Side-chain replacements in a minibinder for a DNA repair methyltransferase

The target was the methylated-DNA--[protein]-cysteine S-methyltransferase of Schleiferilactobacillus harbinensis.

Target sequence: MLTEYLTTAVHSPWGEFTVITAPQGLVFVGSPGRVGLNEWQQFAPQWRTVAAAPMPSDQAVALQMAFTAYFTGAQHTVQWPLAPFSTGTPQQQQVWQALAAVPYGTTISYTALAARCGLAHAVRAVASAVGKNPLLIVLPCHRIVRQDGSVGQYRAGTAMKQQLITFEHDQLTV

Starting minibinder sequence: SHKWRKGEKIYKVTVTITALGNSYTRTLNLTKDDIEELIEEIKKRLKELKKEEDIPKVIADIFMVMVKLRLRGKRRAREEQ

Modelled complex:
Amino acid sequence: MLTEYLTTAVHSPWGEFTVITAPQGLVFVGSPGRVGLNEWQQFAPQWRTVAAAPMPSDQAVALQMAFTAYFTGAQHTVQWPLAPFSTGTPQQQQVWQALAAVPYGTTISYTALAARCGLAHAVRAVASAVGKNPLLIVLPCHRIVRQDGSVGQYRAGTAMKQQLITFEHDQLTV
Amino acid sequence: SHKWRKGEKIYKVTVTITALGNSYTRTLNLTKDDIEELIEEIKKRLKELKKEEDIPKVIADIFMVMVKLRLRGKRRAREEQ
């Protein structure tokens, strides 16, 4: 009962993502590279003292294939279940749920996302929640941009955010 | 006028990777030279596979080669229009 979290490295064009799973699905996708190695346990107080065991190789291969299908453009999503959110306030979780609905290859503004969440009065809180997204790539916070088209902040850096936006757009252009 | 259609044959190549009960399939449009490059890269990556823990990285590396070749094929198709 104490070792329900699993960890593995997922390889990508941007380096290695640290990915954490629970039995129900994905819990955390960190920043690529060494920055992401300790990111999970520092991300939320609930995880500070929680350990994750190495993911069994067959499951790690399946997870790698799901992410690689996204990175290659074969799929528009990482086809893996998400665990119920165990971090964040109810308002933050509402924003993260709305992120999942933002279409591949598009961007919307923080104001538009706020309206979709029923939080049009709290755009700054929505932007803060977007920045605290625990699941990079899978919850597509890279698709949320400022009204003027500038990319805004991204936990893995603005260069990667722009590259993800451009990558997805290019997959839809013939 | 489009003189640079050089009579290159394009092959539809389907690649399936199966490891530890997981499979992934991708179809590519490749020239003969692209096929030879793909085969050589696969051989190179398989030599790096020493233990079960290496499998995810080897898969990712092969997929990145396939992405490169897919993009090369898209450029060829666009230039033919």

Every structure and every effect on binding described here was inferred by computation, not measured.

The first design carried Val67Gly, in the binder's second helix, where valine had rested against the target's Thr72. The replacement was predicted to boost binding, and this design became the incumbent, the one to build on and compare against. Glycine kept no steady contact, but binder Ala60 now met target Gln64, and binder Phe63 met target Met65. Removing the side chain may have let the helix settle differently.

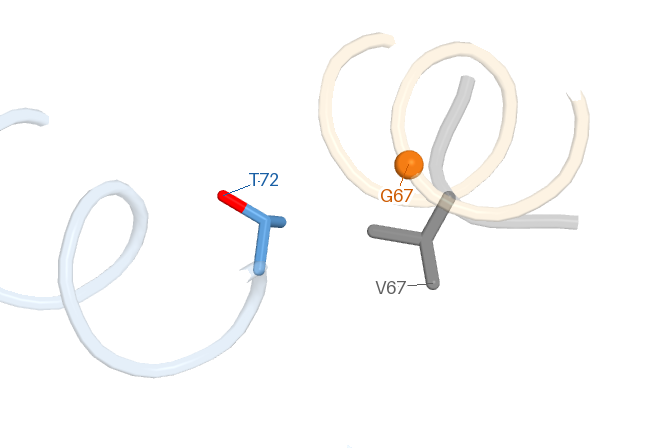
Val67Gly beside target Thr72, with the old side chain in gray, the new in orange and target residues in blue. Only one of the repeated predictions is pictured each time, with dashes for its possible hydrogen bonds; only those that persist from model to model count as bonds in the text.

Farther along that helix came Arg78Leu, at an arginine that only grazed the target's Val174. Predicted affinity was essentially unchanged, so the incumbent stayed. Leucine found no lasting partner, although binder Leu71, Lys74 and Arg75 picked up contacts with Val174. Touching the target's tail seemed to be worth little.

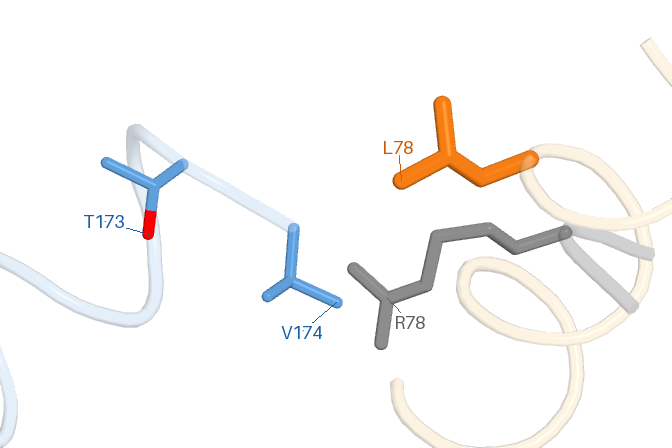
Arg78Leu near target Thr173 and Val174.

Next was Ala60His, also in the second helix, where alanine had touched target Gln64. This design was far superior by the score and took over as incumbent. Histidine lay against the target's His11, Gln64 and Thr68, hydrogen bonding to the latter two. Its ring probably filled space between a target loop and helix that a methyl group could not span, outweighing the packing lost at binder Asn22.

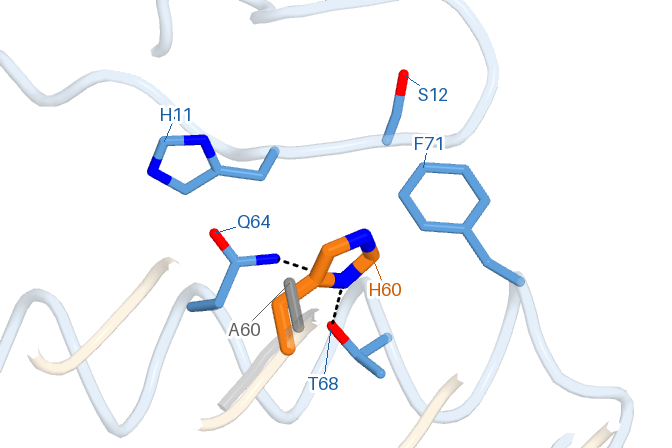
Ala60His among target His11, Ser12, Gln64, Thr68 and Phe71.

In the binder's second strand, Asn22His replaced a residue that by then only brushed target Asp58. It was expected neither to help nor to hurt, and was left behind. The histidine hydrogen bonded to the backbone of Asp58 and touched target Ala62 and Met65, while binder His60 lost its hydrogen bond to target Gln64. Gains and losses may have cancelled.

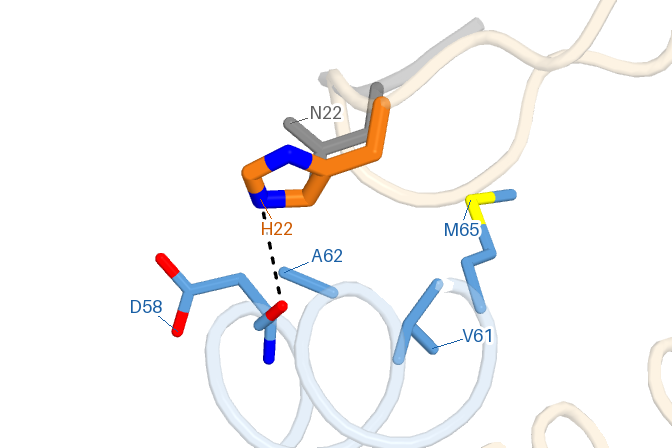
Asn22His with target Asp58, Val61, Ala62 and Met65.

On the same strand, Arg26Glu reversed the charge of a side chain that scarcely reached target Ala74. Predicted affinity was higher, and the replacement joined the incumbent. Glutamate had no steady contact, so direct interactions did not explain the gain. Binder Asn22 did regain its packing against target Val61, Ala62 and Met65; perhaps the strand sat better without the long, positive arginine.

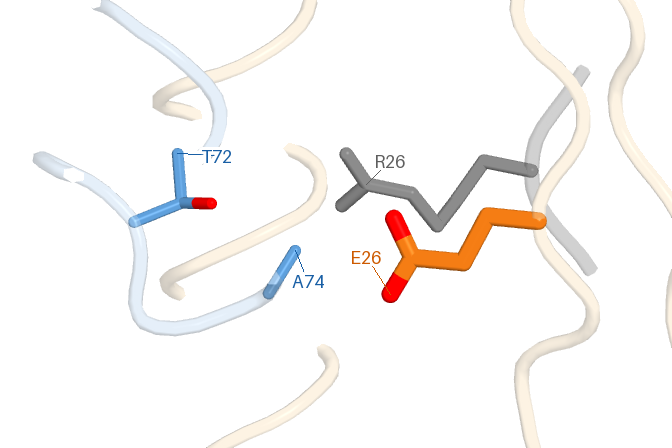
Arg26Glu near target Thr72 and Ala74.

Back in the second helix, Pro56His was paired with Arg70Ser. Proline had leaned on target Val61 and Gln64, while arginine had hydrogen bonded to the backbone of target Thr72 and touched Ala74. Together they were predicted to diminish binding greatly, and neither was kept. His56 reached target Ala60, Val61 and Gln64, but Ser70 held nothing, and binder Tyr24, Glu52 and Ile55 each lost a contact. Either the bulk at 56 or the missing arginine could have unseated the binder.

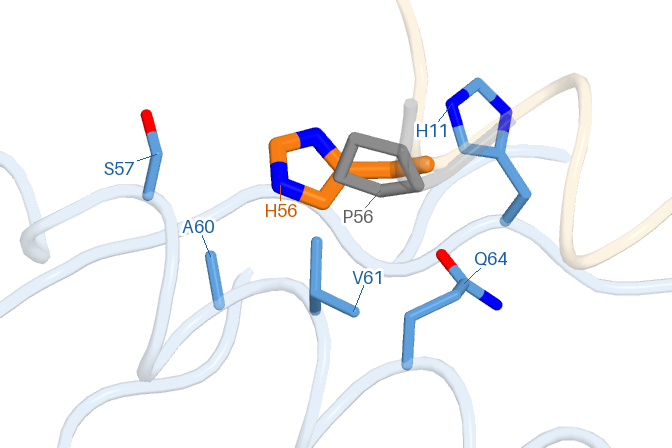
Pro56His with target His11, Ser57, Ala60, Val61 and Gln64.

Another design combined Lys57Asn and His60Gln in that helix. Lysine had touched target His11; histidine had contacted target His11, Ser12, Gln64 and Thr68, with a hydrogen bond to Thr68. By the score, the pair was far inferior, and the incumbent stood. Yet Asn57 hydrogen bonded to His11, and Gln60 to Gln64 and Thr68. Those bonds apparently could not make up for lost ring packing, though the change at 57 may have shared the blame.

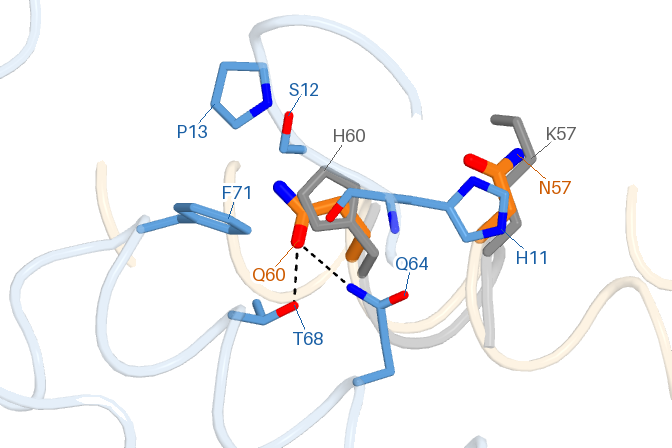
Lys57Asn and His60Gln with target His11, Ser12, Pro13, Gln64, Thr68 and Phe71.

Pro56Asn and His60Val then replaced both the proline lying on target Val61 and Gln64 and the histidine spanning target His11 to Thr68. Predicted affinity was much lower, so both were dropped. Asn56 retained only Gln64, Val60 only His11 and Gln64, and binder Glu52 let go of target Ser57. Valine is short and poorly suited to helices, a plausible cause, but its effect could not be separated from the asparagine's.

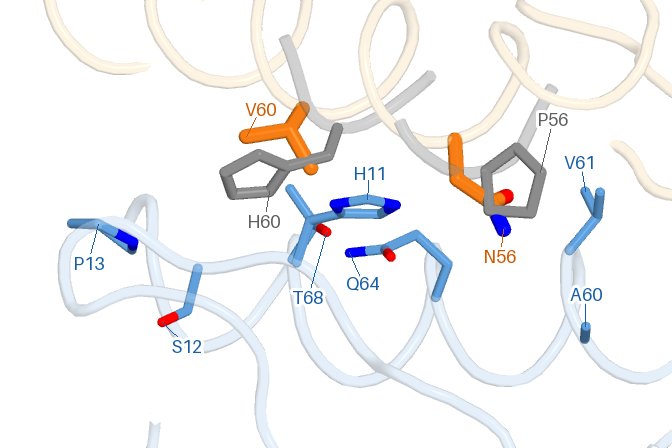
Pro56Asn and His60Val with target His11, Ser12, Pro13, Ala60, Val61, Gln64 and Thr68.

Asn22Leu returned to the strand, where asparagine now hydrogen bonded to the backbone of target Asp58 and lay against Val61, Ala62 and Met65. The design was about level by the score, and asparagine remained. Leucine gave up the hydrogen bond and touched Asp58, Val61 and Ala62, suggesting that nonpolar packing could stand in for the polar link.

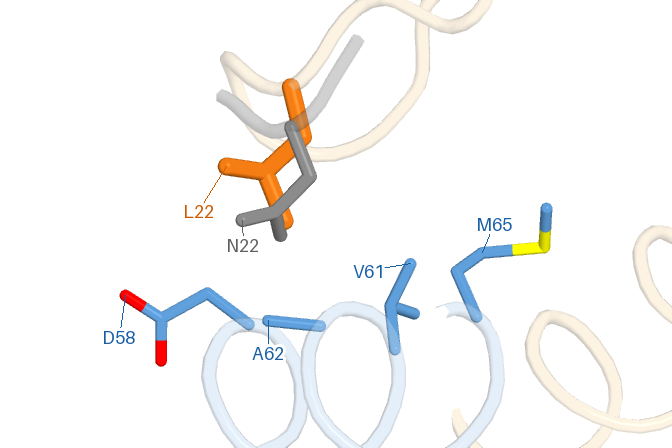
Asn22Leu with target Asp58, Val61, Ala62 and Met65.

His60Arg, made alone, exchanged the ring that contacted target His11, Ser12, Gln64 and Thr68 for a long, charged chain. It was expected to hurt badly, and the incumbent held. Arginine touched His11 and hydrogen bonded to the Ser12 backbone, but abandoned Gln64 and Thr68. Here the effect of position 60 was isolated, and the likely lesson was that holding the target's loop without its helix was not enough.

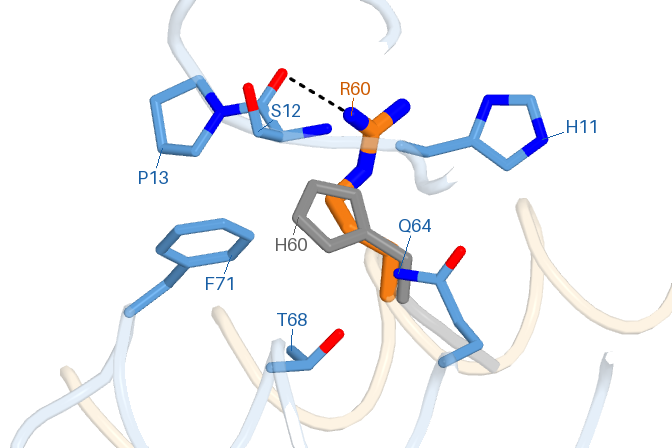
His60Arg among target His11, Ser12, Pro13, Gln64, Thr68 and Phe71.

His60Phe came with Phe63Met, changing that same bridging histidine and, one helical turn away, a phenylalanine resting on target Met65 and Thr68. The combination was predicted to boost binding and became the incumbent. Phe60 lost the hydrogen bond to Thr68 but kept all of histidine's packing partners and added target Pro13. Met63 kept Met65 and Thr68 and added target Ala69. A flat ring at 60 thus seemed more important than hydrogen bonding, although the gain could have come from either replacement.

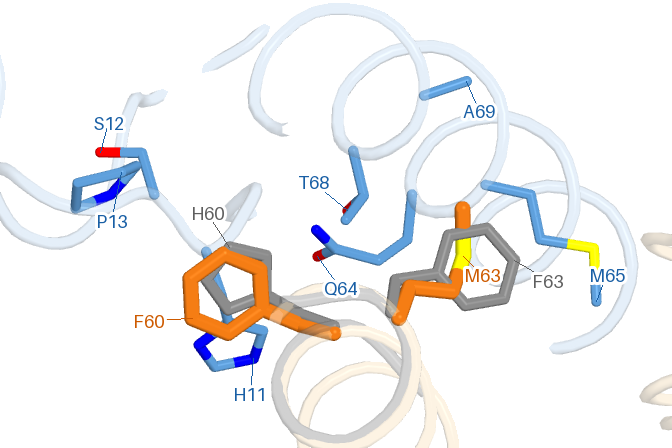
His60Phe and Phe63Met with target His11, Ser12, Pro13, Gln64, Met65, Thr68 and Ala69.

Ile55Tyr and Arg70Val followed, both in the second helix. Isoleucine had touched target Val61, and arginine had hydrogen bonded to target Thr72 and rested on Ala74. Predicted affinity hardly moved, and the pair was not adopted. Tyrosine still met Val61, whereas valine had no stable contact. Unless tyrosine masked a loss, the arginine was dispensable, which cast suspicion on Pro56His in the earlier pairing with Arg70Ser.

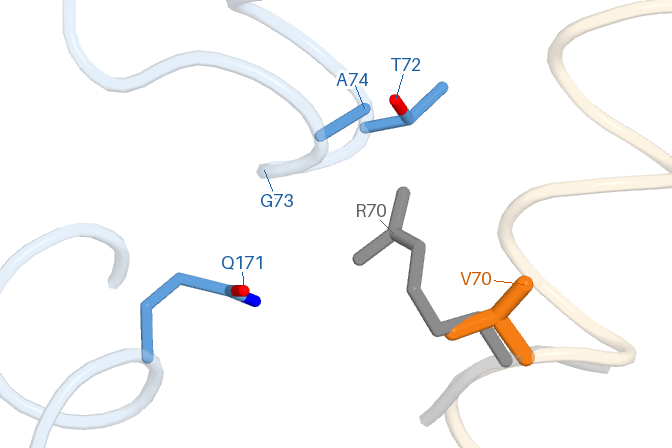
Arg70Val near target Thr72, Gly73, Ala74 and Gln171.

Asn22Phe put an aromatic ring where asparagine had held the target's Asp58 backbone and touched Val61, Ala62 and Met65. No appreciable change in binding was predicted, leaving the incumbent in place. Phenylalanine contacted just Asp58 and Ala62. With histidine and leucine also neutral, this position appeared tolerant of quite different chemistry.

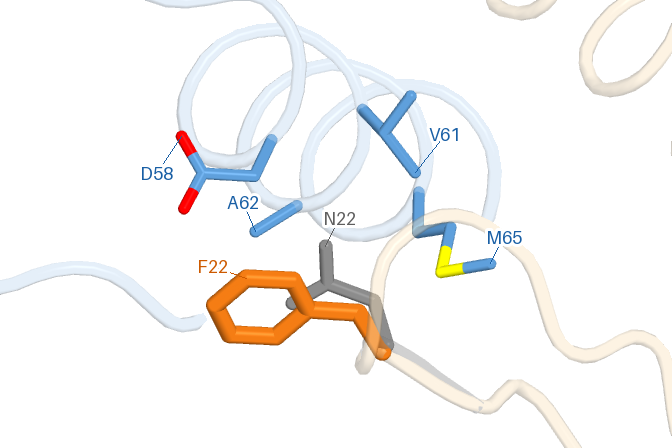
Asn22Phe with target Asp58, Val61, Ala62 and Met65.

Glu26Asn removed the charge from a strand residue that only skimmed target Ala74. The design roughly tied with the incumbent by the score and was set aside. Asparagine skimmed Ala74 too. This suggested that the earlier benefit at 26 had come from losing arginine more than from gaining a negative charge.

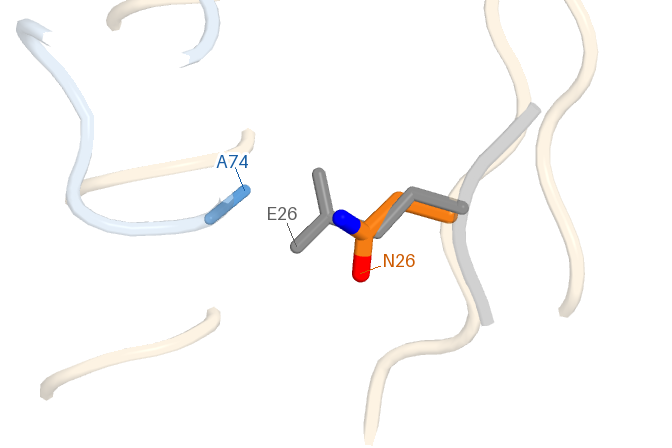
Glu26Asn near target Ala74.

Glu26Asp kept the charge but shortened the same side chain at the fringe of target Ala74. Predicted affinity was about the same, and glutamate stayed. Aspartate made no persistent contact, consistent with a position that did not need to reach the target.

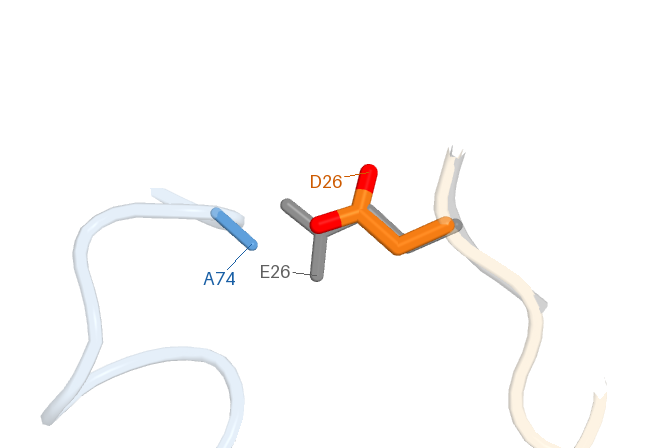
Glu26Asp near target Ala74.

The best design overall therefore carried Arg26Glu, Ala60Phe, Phe63Met and Val67Gly. It was far superior to the starting design by the score, and its interface was modelled with confidence.

Final sequence: SHKWRKGEKIYKVTVTITALGNSYTETLNLTKDDIEELIEEIKKRLKELKKEEDIPKVIFDIMMVMGKLRLRGKRRAREEQ

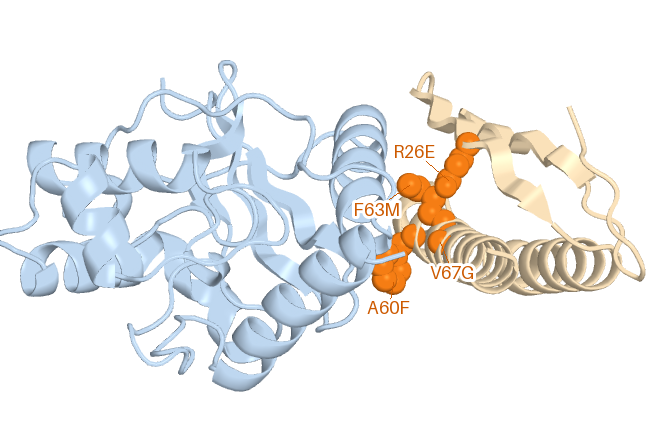
The final complex, with the target in pale blue, the binder in pale orange and side chains that differ from the start as orange spheres.

So what did this target want? Above all, the predictions favored an aromatic ring at binder position 60, histidine or phenylalanine, bridging the target's loop around His11 and its helix at Gln64 and Thr68. Beside that ring, the best design laid nonpolar Ile55, Pro56, Ile59, Met63 and Met64 along the target helix from Val61 to Ala69, with binder Tyr24 also covering target Met65. Glycine was preferred to valine at binder position 67, and glutamate, aspartate or asparagine served about equally at 26. Binder positions 22 and 78, and probably 70, were forgiving.

The predictions argued against arginine at 26 or 60, and, less certainly because those replacements came in pairs, against glutamine or valine at 60 and against disturbing the binder's Pro56 or Lys57. On the whole, they favored well-fitted packing at the center of this site over extra hydrogen bonds or contacts at its edges.